# A helical minibinder against adenylate kinase

The target is adenylate kinase from the Bacteroidota/Chlorobiota group.

Target sequence: MNVILFGSPGVGKGTQAAILSERLSIPHISTGAIFRESVDAGQELGLKAKEYMESGLLVPDEITTAIALQKLAAPECAKGFILDGYPRNTAQAEALGAALEARDCRIDHVIYLVAPPEELTARMLKRGRGDDSEVVIKKRFEVYERETAPVLDYYRKRGLTREIDGIGEIQEVNDRIFGALNTAAAGSNGKVA

Starting binder: SREEIEEKLYAALRAFGERFARLYQNGDGDEEALDAVIDGYLEYSIVLRHVLEEEEEEEEEQQ

Predicted starting complex, target first:
Amino acid sequence: MNVILFGSPGVGKGTQAAILSERLSIPHISTGAIFRESVDAGQELGLKAKEYMESGLLVPDEITTAIALQKLAAPECAKGFILDGYPRNTAQAEALGAALEARDCRIDHVIYLVAPPEELTARMLKRGRGDDSEVVIKKRFEVYERETAPVLDYYRKRGLTREIDGIGEIQEVNDRIFGALNTAAAGSNGKVA
Amino acid sequence: SREEIEEKLYAALRAFGERFARLYQNGDGDEEALDAVIDGYLEYSIVLRHVLEEEEEEEEEQQ
């Protein structure tokens, strides 16, 4: 089972991915983790990304794509995966589709965790990361929506996208996601795309 | 303003980069914390790229 997980900033996407990974016995593939692993292994792409990050420079998209596709080709992903943080645009979604097709695989589900931006903004301001000002948080939502809408539409046209209410206790949200992945009927507790 | 947002985004990237370097050098850091810092850096890189692209588009329209 190959799953992509999307979620607005602050919705708790990573927490849900980790729980789903355990429930489904498939790896959680986050962009943070695969970058760290590439750096730890001394791989050229990882060391290049490390240099960008330590210098305060923008990391090129082609580095992200190369690291992500290399990870998904690894044996630990053969039984399925939960992909978190990639793809972030339609070019990446197309590259992912082509790479999986070459291996007789496909994405089975795309889960989008939704929440009202004003609720997530309040949560993120209370949490207080050193760089999370209100103006920056609002810009993150704006950019996220602009980048994500075409990607979600790409998968929606293929019948893969499910929108899930991201508001609630951690276990309640996880049960909505799990139910949507394992039921033949329209979501038992979730929103329909 | 755009200049204010841009300055805050650059400051955020530097802060994420510094935290990444500290966590990685220590070697005994929580892998989850390091992964979260990398994810934050990547997200803010995307946001900053969009702000810079918007600035370029506005300058072209005003010329």

All structures and binding changes here come from computational prediction, not laboratory measurement.

## The middle of helix 2 and the target's Leu57 loop

The first candidate swaps binder Tyr41 to His and His50 to Ala. Tyr41 lies against target Met53, Gly56, Leu57 and Val59 and hydrogen-bonds to the backbone of Tyr52 and Leu57, while His50 touches target Val143 and bonds to Glu147. Under these swaps, the predicted interface becomes neither stronger nor weaker, so the starting design remains the running best. His41 keeps the Met53 contact and the Leu57 bond, and Ala50 still reaches Val143, which may be enough.

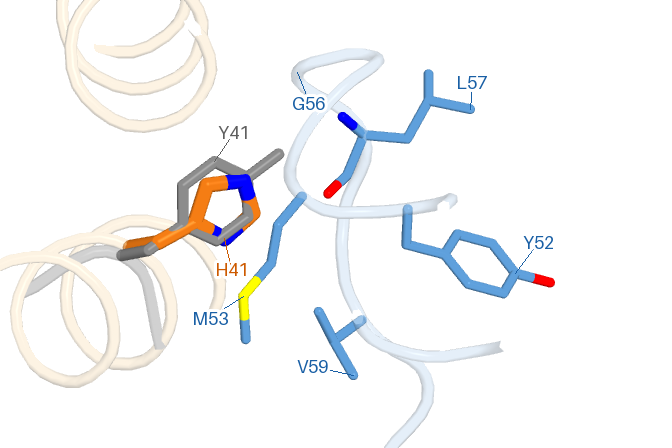
Tyr41 to His, with the old side chain gray, the new one orange, and target Tyr52, Met53, Gly56, Leu57 and Val59 blue. Here and below, any dashes link polar atoms that lie close in one sampled model; some don't hold up in repeat predictions, and the text doesn't count them.

Next come Asp39 to Pro, Tyr41 to Phe and Leu48 to Gln. Asp39 hydrogen-bonds to target Thr31 and the Gly32 backbone, and Leu48 rests on target Leu58, in the loop Tyr41 holds. Against the running best, predicted binding is far weaker. The binder cannot be placed reliably, so there are no new contacts to read. I suspect proline, which lacks the backbone NH a helix needs, but the swaps are not separated.

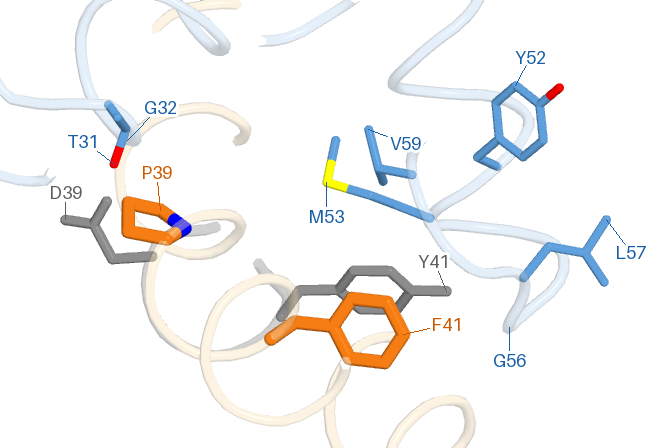
Tyr41 to Phe and Asp39 to Pro, laid onto the earlier design's pose, near target Thr31, Gly32, Met53 and Leu57.

Leu34 to Val and Leu42 to Ala shorten two binder side chains, the first touching target Arg36 and the second Phe35 and Val59. So altered, the binder is predicted to bind less readily. Val34 still meets Arg36, but Ala42 has no lasting contact. Binder Asp39 also loses its bond to target Thr31, while binder Tyr24 gains one to target Asp40. Lost hydrophobic packing at position 42 is the likeliest cost.

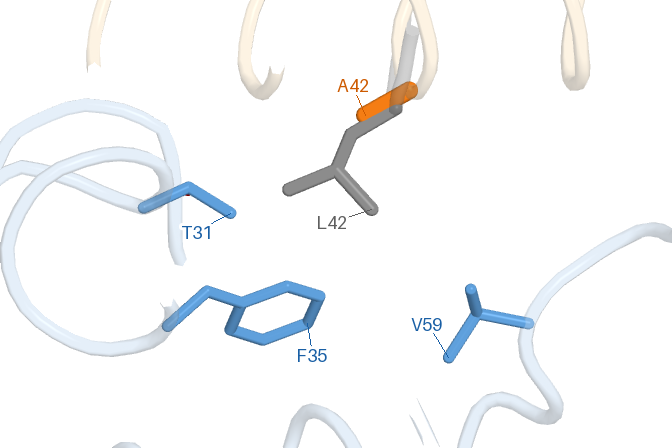
Leu42 to Ala, beside target Thr31, Phe35 and Val59.

## Helix 1 and the contacts around target Arg36 and Arg140

This candidate swaps Lys8 to Glu and Glu31 to Ser. Lys8 lies along target Ser133, Val135 and Val136, and Glu31 forms a salt bridge with target Arg36. The computed binding call is no change. Glu8 bonds to Ser133 and keeps Val136, while Ser31 touches Arg36 without the bridge. Neither original charge seems essential.

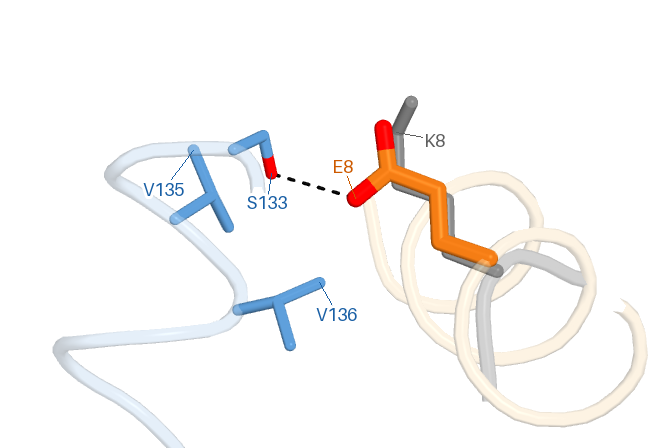
Lys8 to Glu, with target Ser133, Val135 and Val136.

Ala21 to Lys changes a residue that only grazes target Glu54, and Tyr41 to Trp enlarges the ring at the target's Leu57 loop. The variant is predicted to bind about as well. Lys21 now rests on Glu54, while Trp41 keeps the Leu57 backbone bond and extends to target Phe35 and Ala49. The site apparently has room for a larger ring, though the added packing brings no evident benefit.

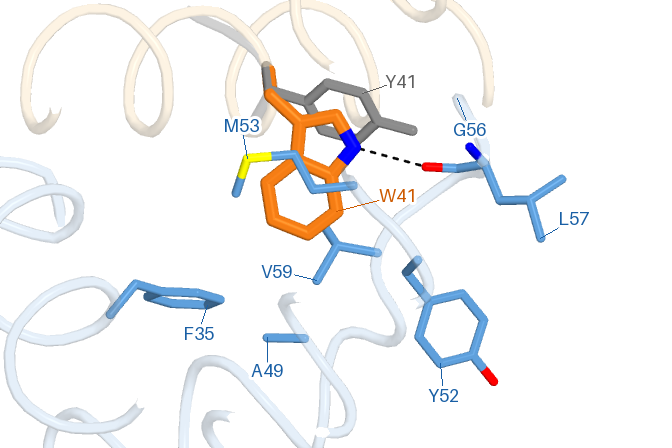
Tyr41 to Trp, among target Phe35, Ala49, Tyr52, Met53, Leu57 and Val59.

Glu31 to Leu, Tyr41 to His and Glu43 to His alter the loop contact and remove the acids paired with target Arg36 and Arg140. With these built in, the target is expected to find the binder a looser partner. Leu31 still touches Arg36, His41 behaves as before, and His43 hydrogen-bonds to Arg140. Earlier candidates tolerate His41 and the loss of Glu31, so suspicion falls on the missing charge at position 43.

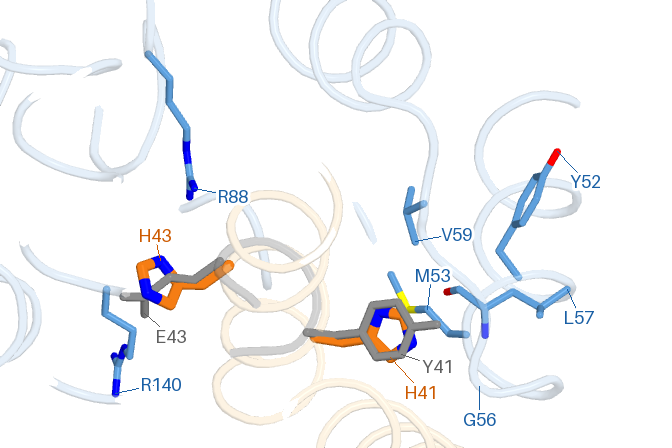
Tyr41 to His and Glu43 to His, with target Met53, Leu57, Arg88 and Arg140.

The next swaps are Ala12 to Ile, Phe16 to Tyr and Tyr44 to His. Ala12 touches target Asp131, Phe16 brushes target Arg129, and Tyr44 bonds to target Asp132 and Arg140 while resting on Val136. Under these swaps, the modelled interface is neither stronger nor weaker. Ile12 adds Val136, Tyr16 stays marginal, and His44 keeps the Asp132 bond but loses Val136 and the Arg140 bond. Binder Glu43 moves its salt bridge from target Arg140 to Arg88. Gains and losses may cancel.

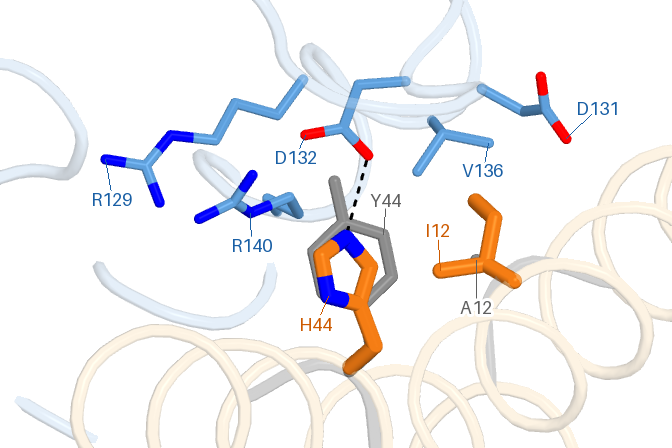
Tyr44 to His and Ala12 to Ile, near target Asp131, Asp132, Val136 and Arg140.

Phe16 to Tyr and Phe20 to Tyr add hydroxyls to the ring near target Arg129 and the ring covering target Lys50, Met53 and Glu54. Compared with the running best, predicted binding is equivalent. Tyr16 reaches target Asp131, Tyr20 keeps the same partners, and binder Glu43 again turns to target Arg88. At position 20, the ring itself probably does the work.

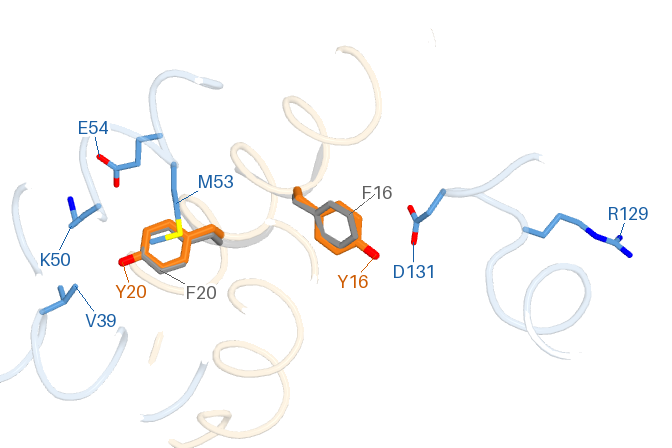
Phe20 to Tyr and Phe16 to Tyr, with target Lys50, Met53, Glu54, Arg129 and Asp131.

Asp35 to Glu comes with Glu43 to Ile. Asp35 sits against target Gly32 and Ala33 and pairs with Arg36, while Glu43 pairs with target Arg140. Carrying both swaps, the binder is expected to bind less readily. Glu35 reproduces the old contacts, but Ile43 hardly reaches target Arg88 or Arg140, and binder Tyr44 loses its Arg140 bond. This again suggests that position 43 needs an acid to engage at least one of these arginines.

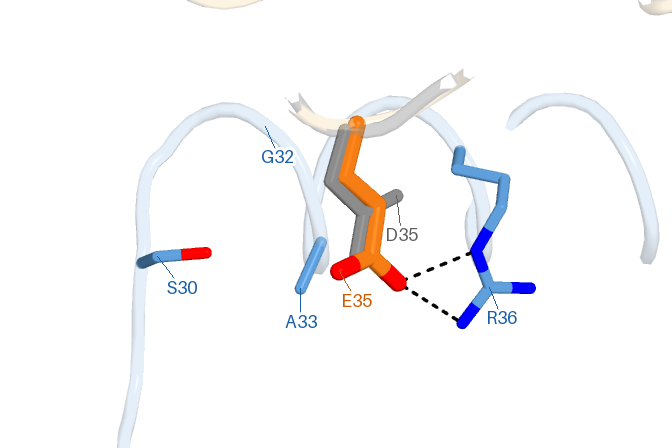
Asp35 to Glu, beside target Ser30, Gly32, Ala33 and Arg36.

## Target Ser30 and the Lys139 helix

Ala12 to Ile is now paired with Asp39 to Glu. Ala12 touches target Asp131, and Asp39 bonds to target Thr31 and the Gly32 backbone. The computed binding call is a gain, and both swaps pass into the new running best.

Glu39 bonds to target Ser30 in place of Thr31, keeps the Gly32 bond and lies against that glycine. Ile12 adds target Val136, and binder Glu43 shifts to target Arg88. Because Ile12 has already appeared in a neutral candidate, glutamate's extra reach is the likelier explanation, though neither swap is tested alone.

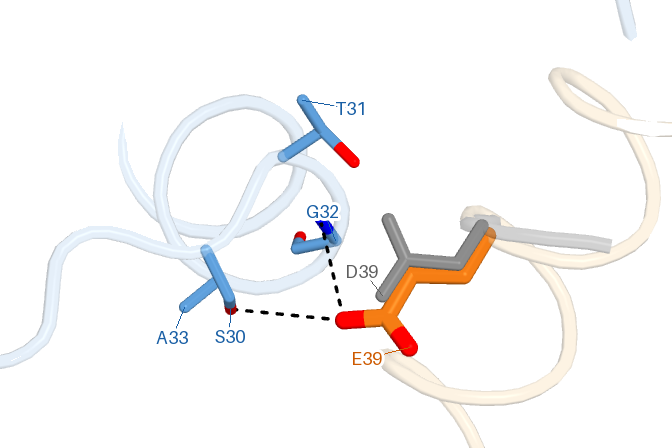
Asp39 to Glu, with target Ser30, Thr31, Gly32 and Ala33.

From that design, Glu39 to Asp and Val51 to Ser change the partners of target Ser30 and Lys139, respectively. The variant is predicted to bind worse, and the running best stands. Asp39 returns to target Thr31, and Ser51 scarcely meets Lys139, although binder Val47 picks up that contact. Shorter reach at position 39, poorer packing on the lysine's hydrocarbon stem, or both could be responsible.

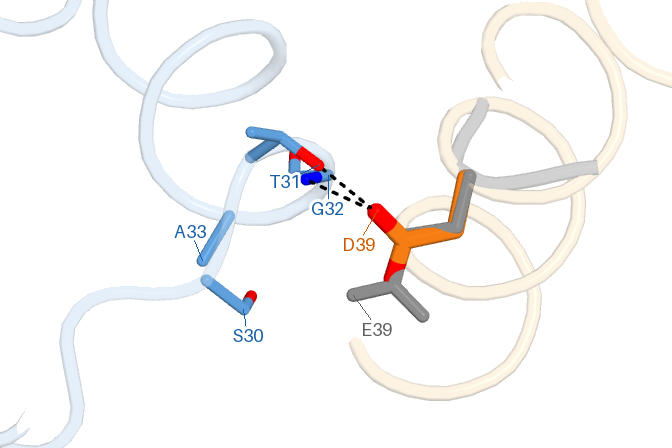
Glu39 to Asp, with target Ser30, Thr31, Gly32 and Ala33.

Ile5 to Leu, Phe16 to Tyr and His50 to Ile come together. Ile5 touches target Val135 and Lys139, Phe16 has no stable partner, and His50 lies on target Val143 and Arg146, bonding to the latter. With these built in, the target is expected to find the binder a tighter partner, and all three carry forward in the running best.

Leu5 trades Val135 for Val136, Tyr16 grazes target Asp131, and Ile50 spreads across target Val143, Arg146 and Glu147. Elsewhere, binder Glu43 regains target Arg140, binder Tyr44 settles on target Val136, and binder Ser45 bonds to the target's Val59 backbone. A better fit along the target helix is plausible, but no single swap can take the credit.

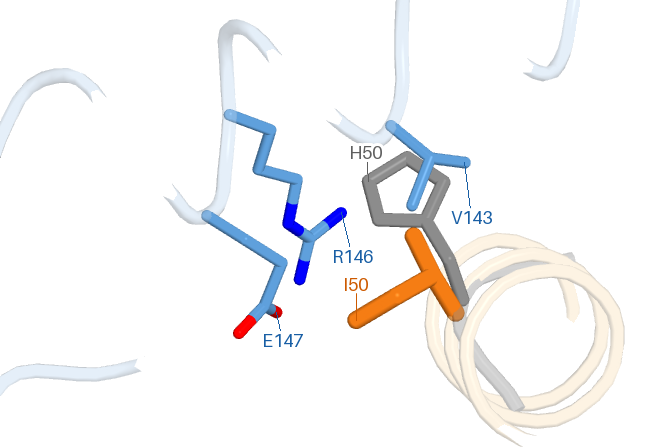
His50 to Ile, against target Val143, Arg146 and Glu147.

## Binder Tyr41 and the surrounding contacts

This candidate swaps Lys8 to Ile, Glu31 to Asn and Tyr41 to Phe. Lys8 covers target Val135 and Val136, Glu31 pairs with target Arg36, and Tyr41 bonds to the target's Tyr52 and Leu57 backbone. Under these swaps, the predicted interface becomes weaker. Ile8 only skims Val136, Asn31 touches Arg36 without a bridge, and Phe41 loses the backbone bonds and target Val59. Binder Glu43, Ser45 and Leu48 also shed contacts, so the cost may be spread out.

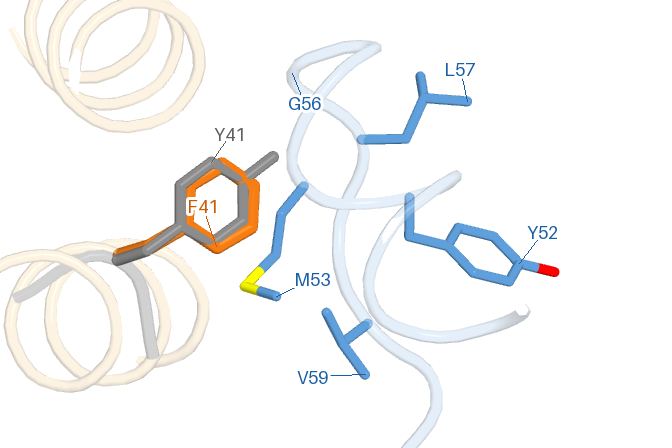
Tyr41 to Phe, with target Tyr52, Met53, Gly56, Leu57 and Val59.

Glu31 to Asn and Tyr41 to Phe return, now with Ser45 to Gly. Ser45 touches target Leu58 and bonds to the Val59 backbone. Against the running best, predicted binding is equivalent, and nothing is carried forward. Phe41 keeps the tyrosine's packing, but Gly45 hardly reaches Leu58, binder Leu48 leaves it, and the salt bridges to target Arg140 and Asp61 disappear. The contacts don't explain this tolerance. The comparison does point toward Ile8 as the previous candidate's liability.

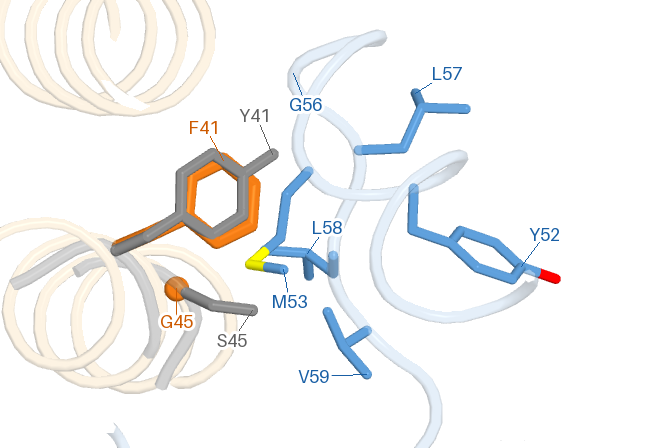
Tyr41 to Phe and Ser45 to Gly, near target Met53, Leu57, Leu58 and Val59.

Tyr41 to Phe and Ser45 to Gly, both facing the target's Leu57 loop, are next joined by Glu39 to Asp, which shortens the partner of target Ser30. The binder is now predicted to bind less readily. Phe41 and Gly45 sit as before, Asp39 bonds to target Thr31 and Gly32, and binder Glu53 loses its bridge to target Arg146. With the other two swaps just tolerated, the case for glutamate at position 39 grows.

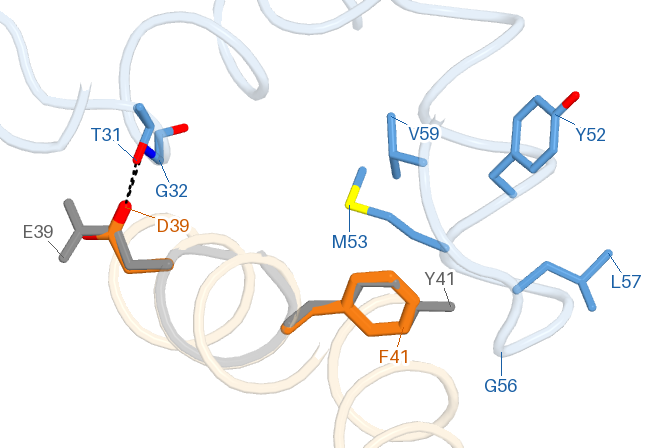
Tyr41 to Phe and Glu39 to Asp, with target Thr31, Gly32, Met53 and Leu57.

Tyr24 to Arg accompanies Tyr41 to Phe. Tyr24 lies on target Val39 and Lys50, and Tyr41 holds the target's Leu57 loop. The computed binding call is a loss. Arg24 gives up its packing for a salt bridge with target Asp40, and Phe41 packs without hydrogen bonds. Since Phe41 can be tolerated, I infer that the new bridge is a poor substitute for the ring at position 24.

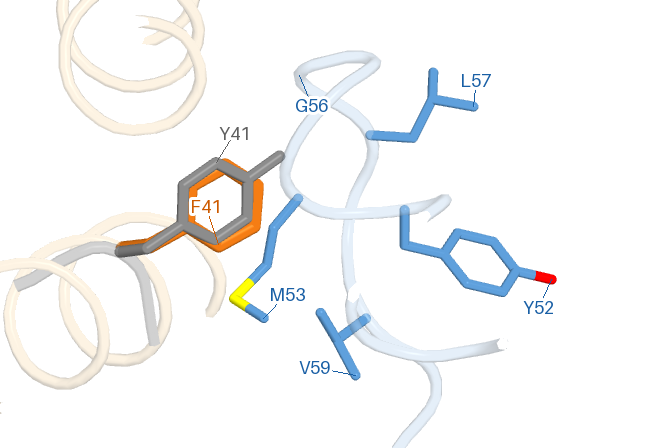
Tyr41 to Phe, beside target Tyr52, Met53, Gly56, Leu57 and Val59.

Another candidate combines Arg19 to Tyr, Glu39 to Trp and Val51 to Asp. Arg19 has no regular partner, Glu39 engages target Ser30 and Gly32, and Val51 rests on target Lys139. The variant is predicted to bind far worse, with no dependable placement on the target. A bulky indole may not fit the polar site around Ser30, but there are no trustworthy contacts to confirm that or to clear the other swaps.

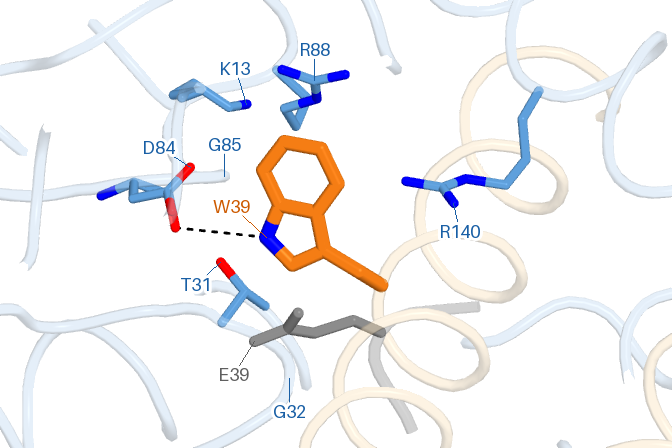
Glu39 to Trp, with target Lys13, Thr31, Gly32, Asp84, Gly85, Arg88 and Arg140.

## The whole interface

The overall best design carries Ile5 to Leu, Ala12 to Ile, Phe16 to Tyr, Asp39 to Glu and His50 to Ile. It is predicted to bind better than the start, through a confidently modelled interface.

Final binder: SREELEEKLYAILRAYGERFARLYQNGDGDEEALDAVIEGYLEYSIVLRIVLEEEEEEEEEQQ

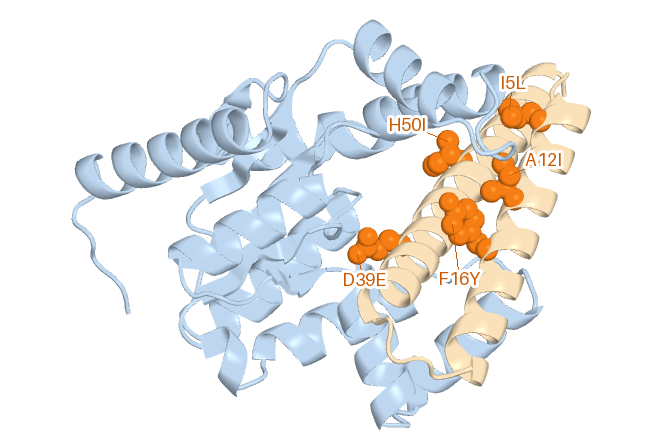
The final complex, with the target pale blue, the binder pale orange, and side chains that differ from the start as orange spheres.

The predictions favor a binder whose second helix carries most of the interface. Its best-supported features are glutamate at position 39, long enough to reach target Ser30, and an acid at 43 for target Arg88 and Arg140. Around them, the models favor hydrophobic side chains: leucine at 42 against target Phe35 and Val59, isoleucine at 50 on target Val143, and valine at 51 on target Lys139. Position 41 suits a ring against target Met53, with Tyr, His, Trp and Phe each tolerated in some combination. Binder Asp35 and Ile38 hold the target's Arg36 helix, though Ile38 is never varied, and binder Tyr44 offers a polar ring to target Asp132.

On helix 1, the predictions favor aromatics at 20 and 24, aliphatic side chains at 5 and 12 near target Val136, and a long polar residue of either charge at 8. The salt bridge at position 31 appears optional.

Because every candidate combines swaps, the cautions are inferences too. The predictions argue against proline, tryptophan or a return to aspartate at 39, losing the acid at 43, shrinking Leu42, making 51 polar, and placing isoleucine at 8 or arginine at 24.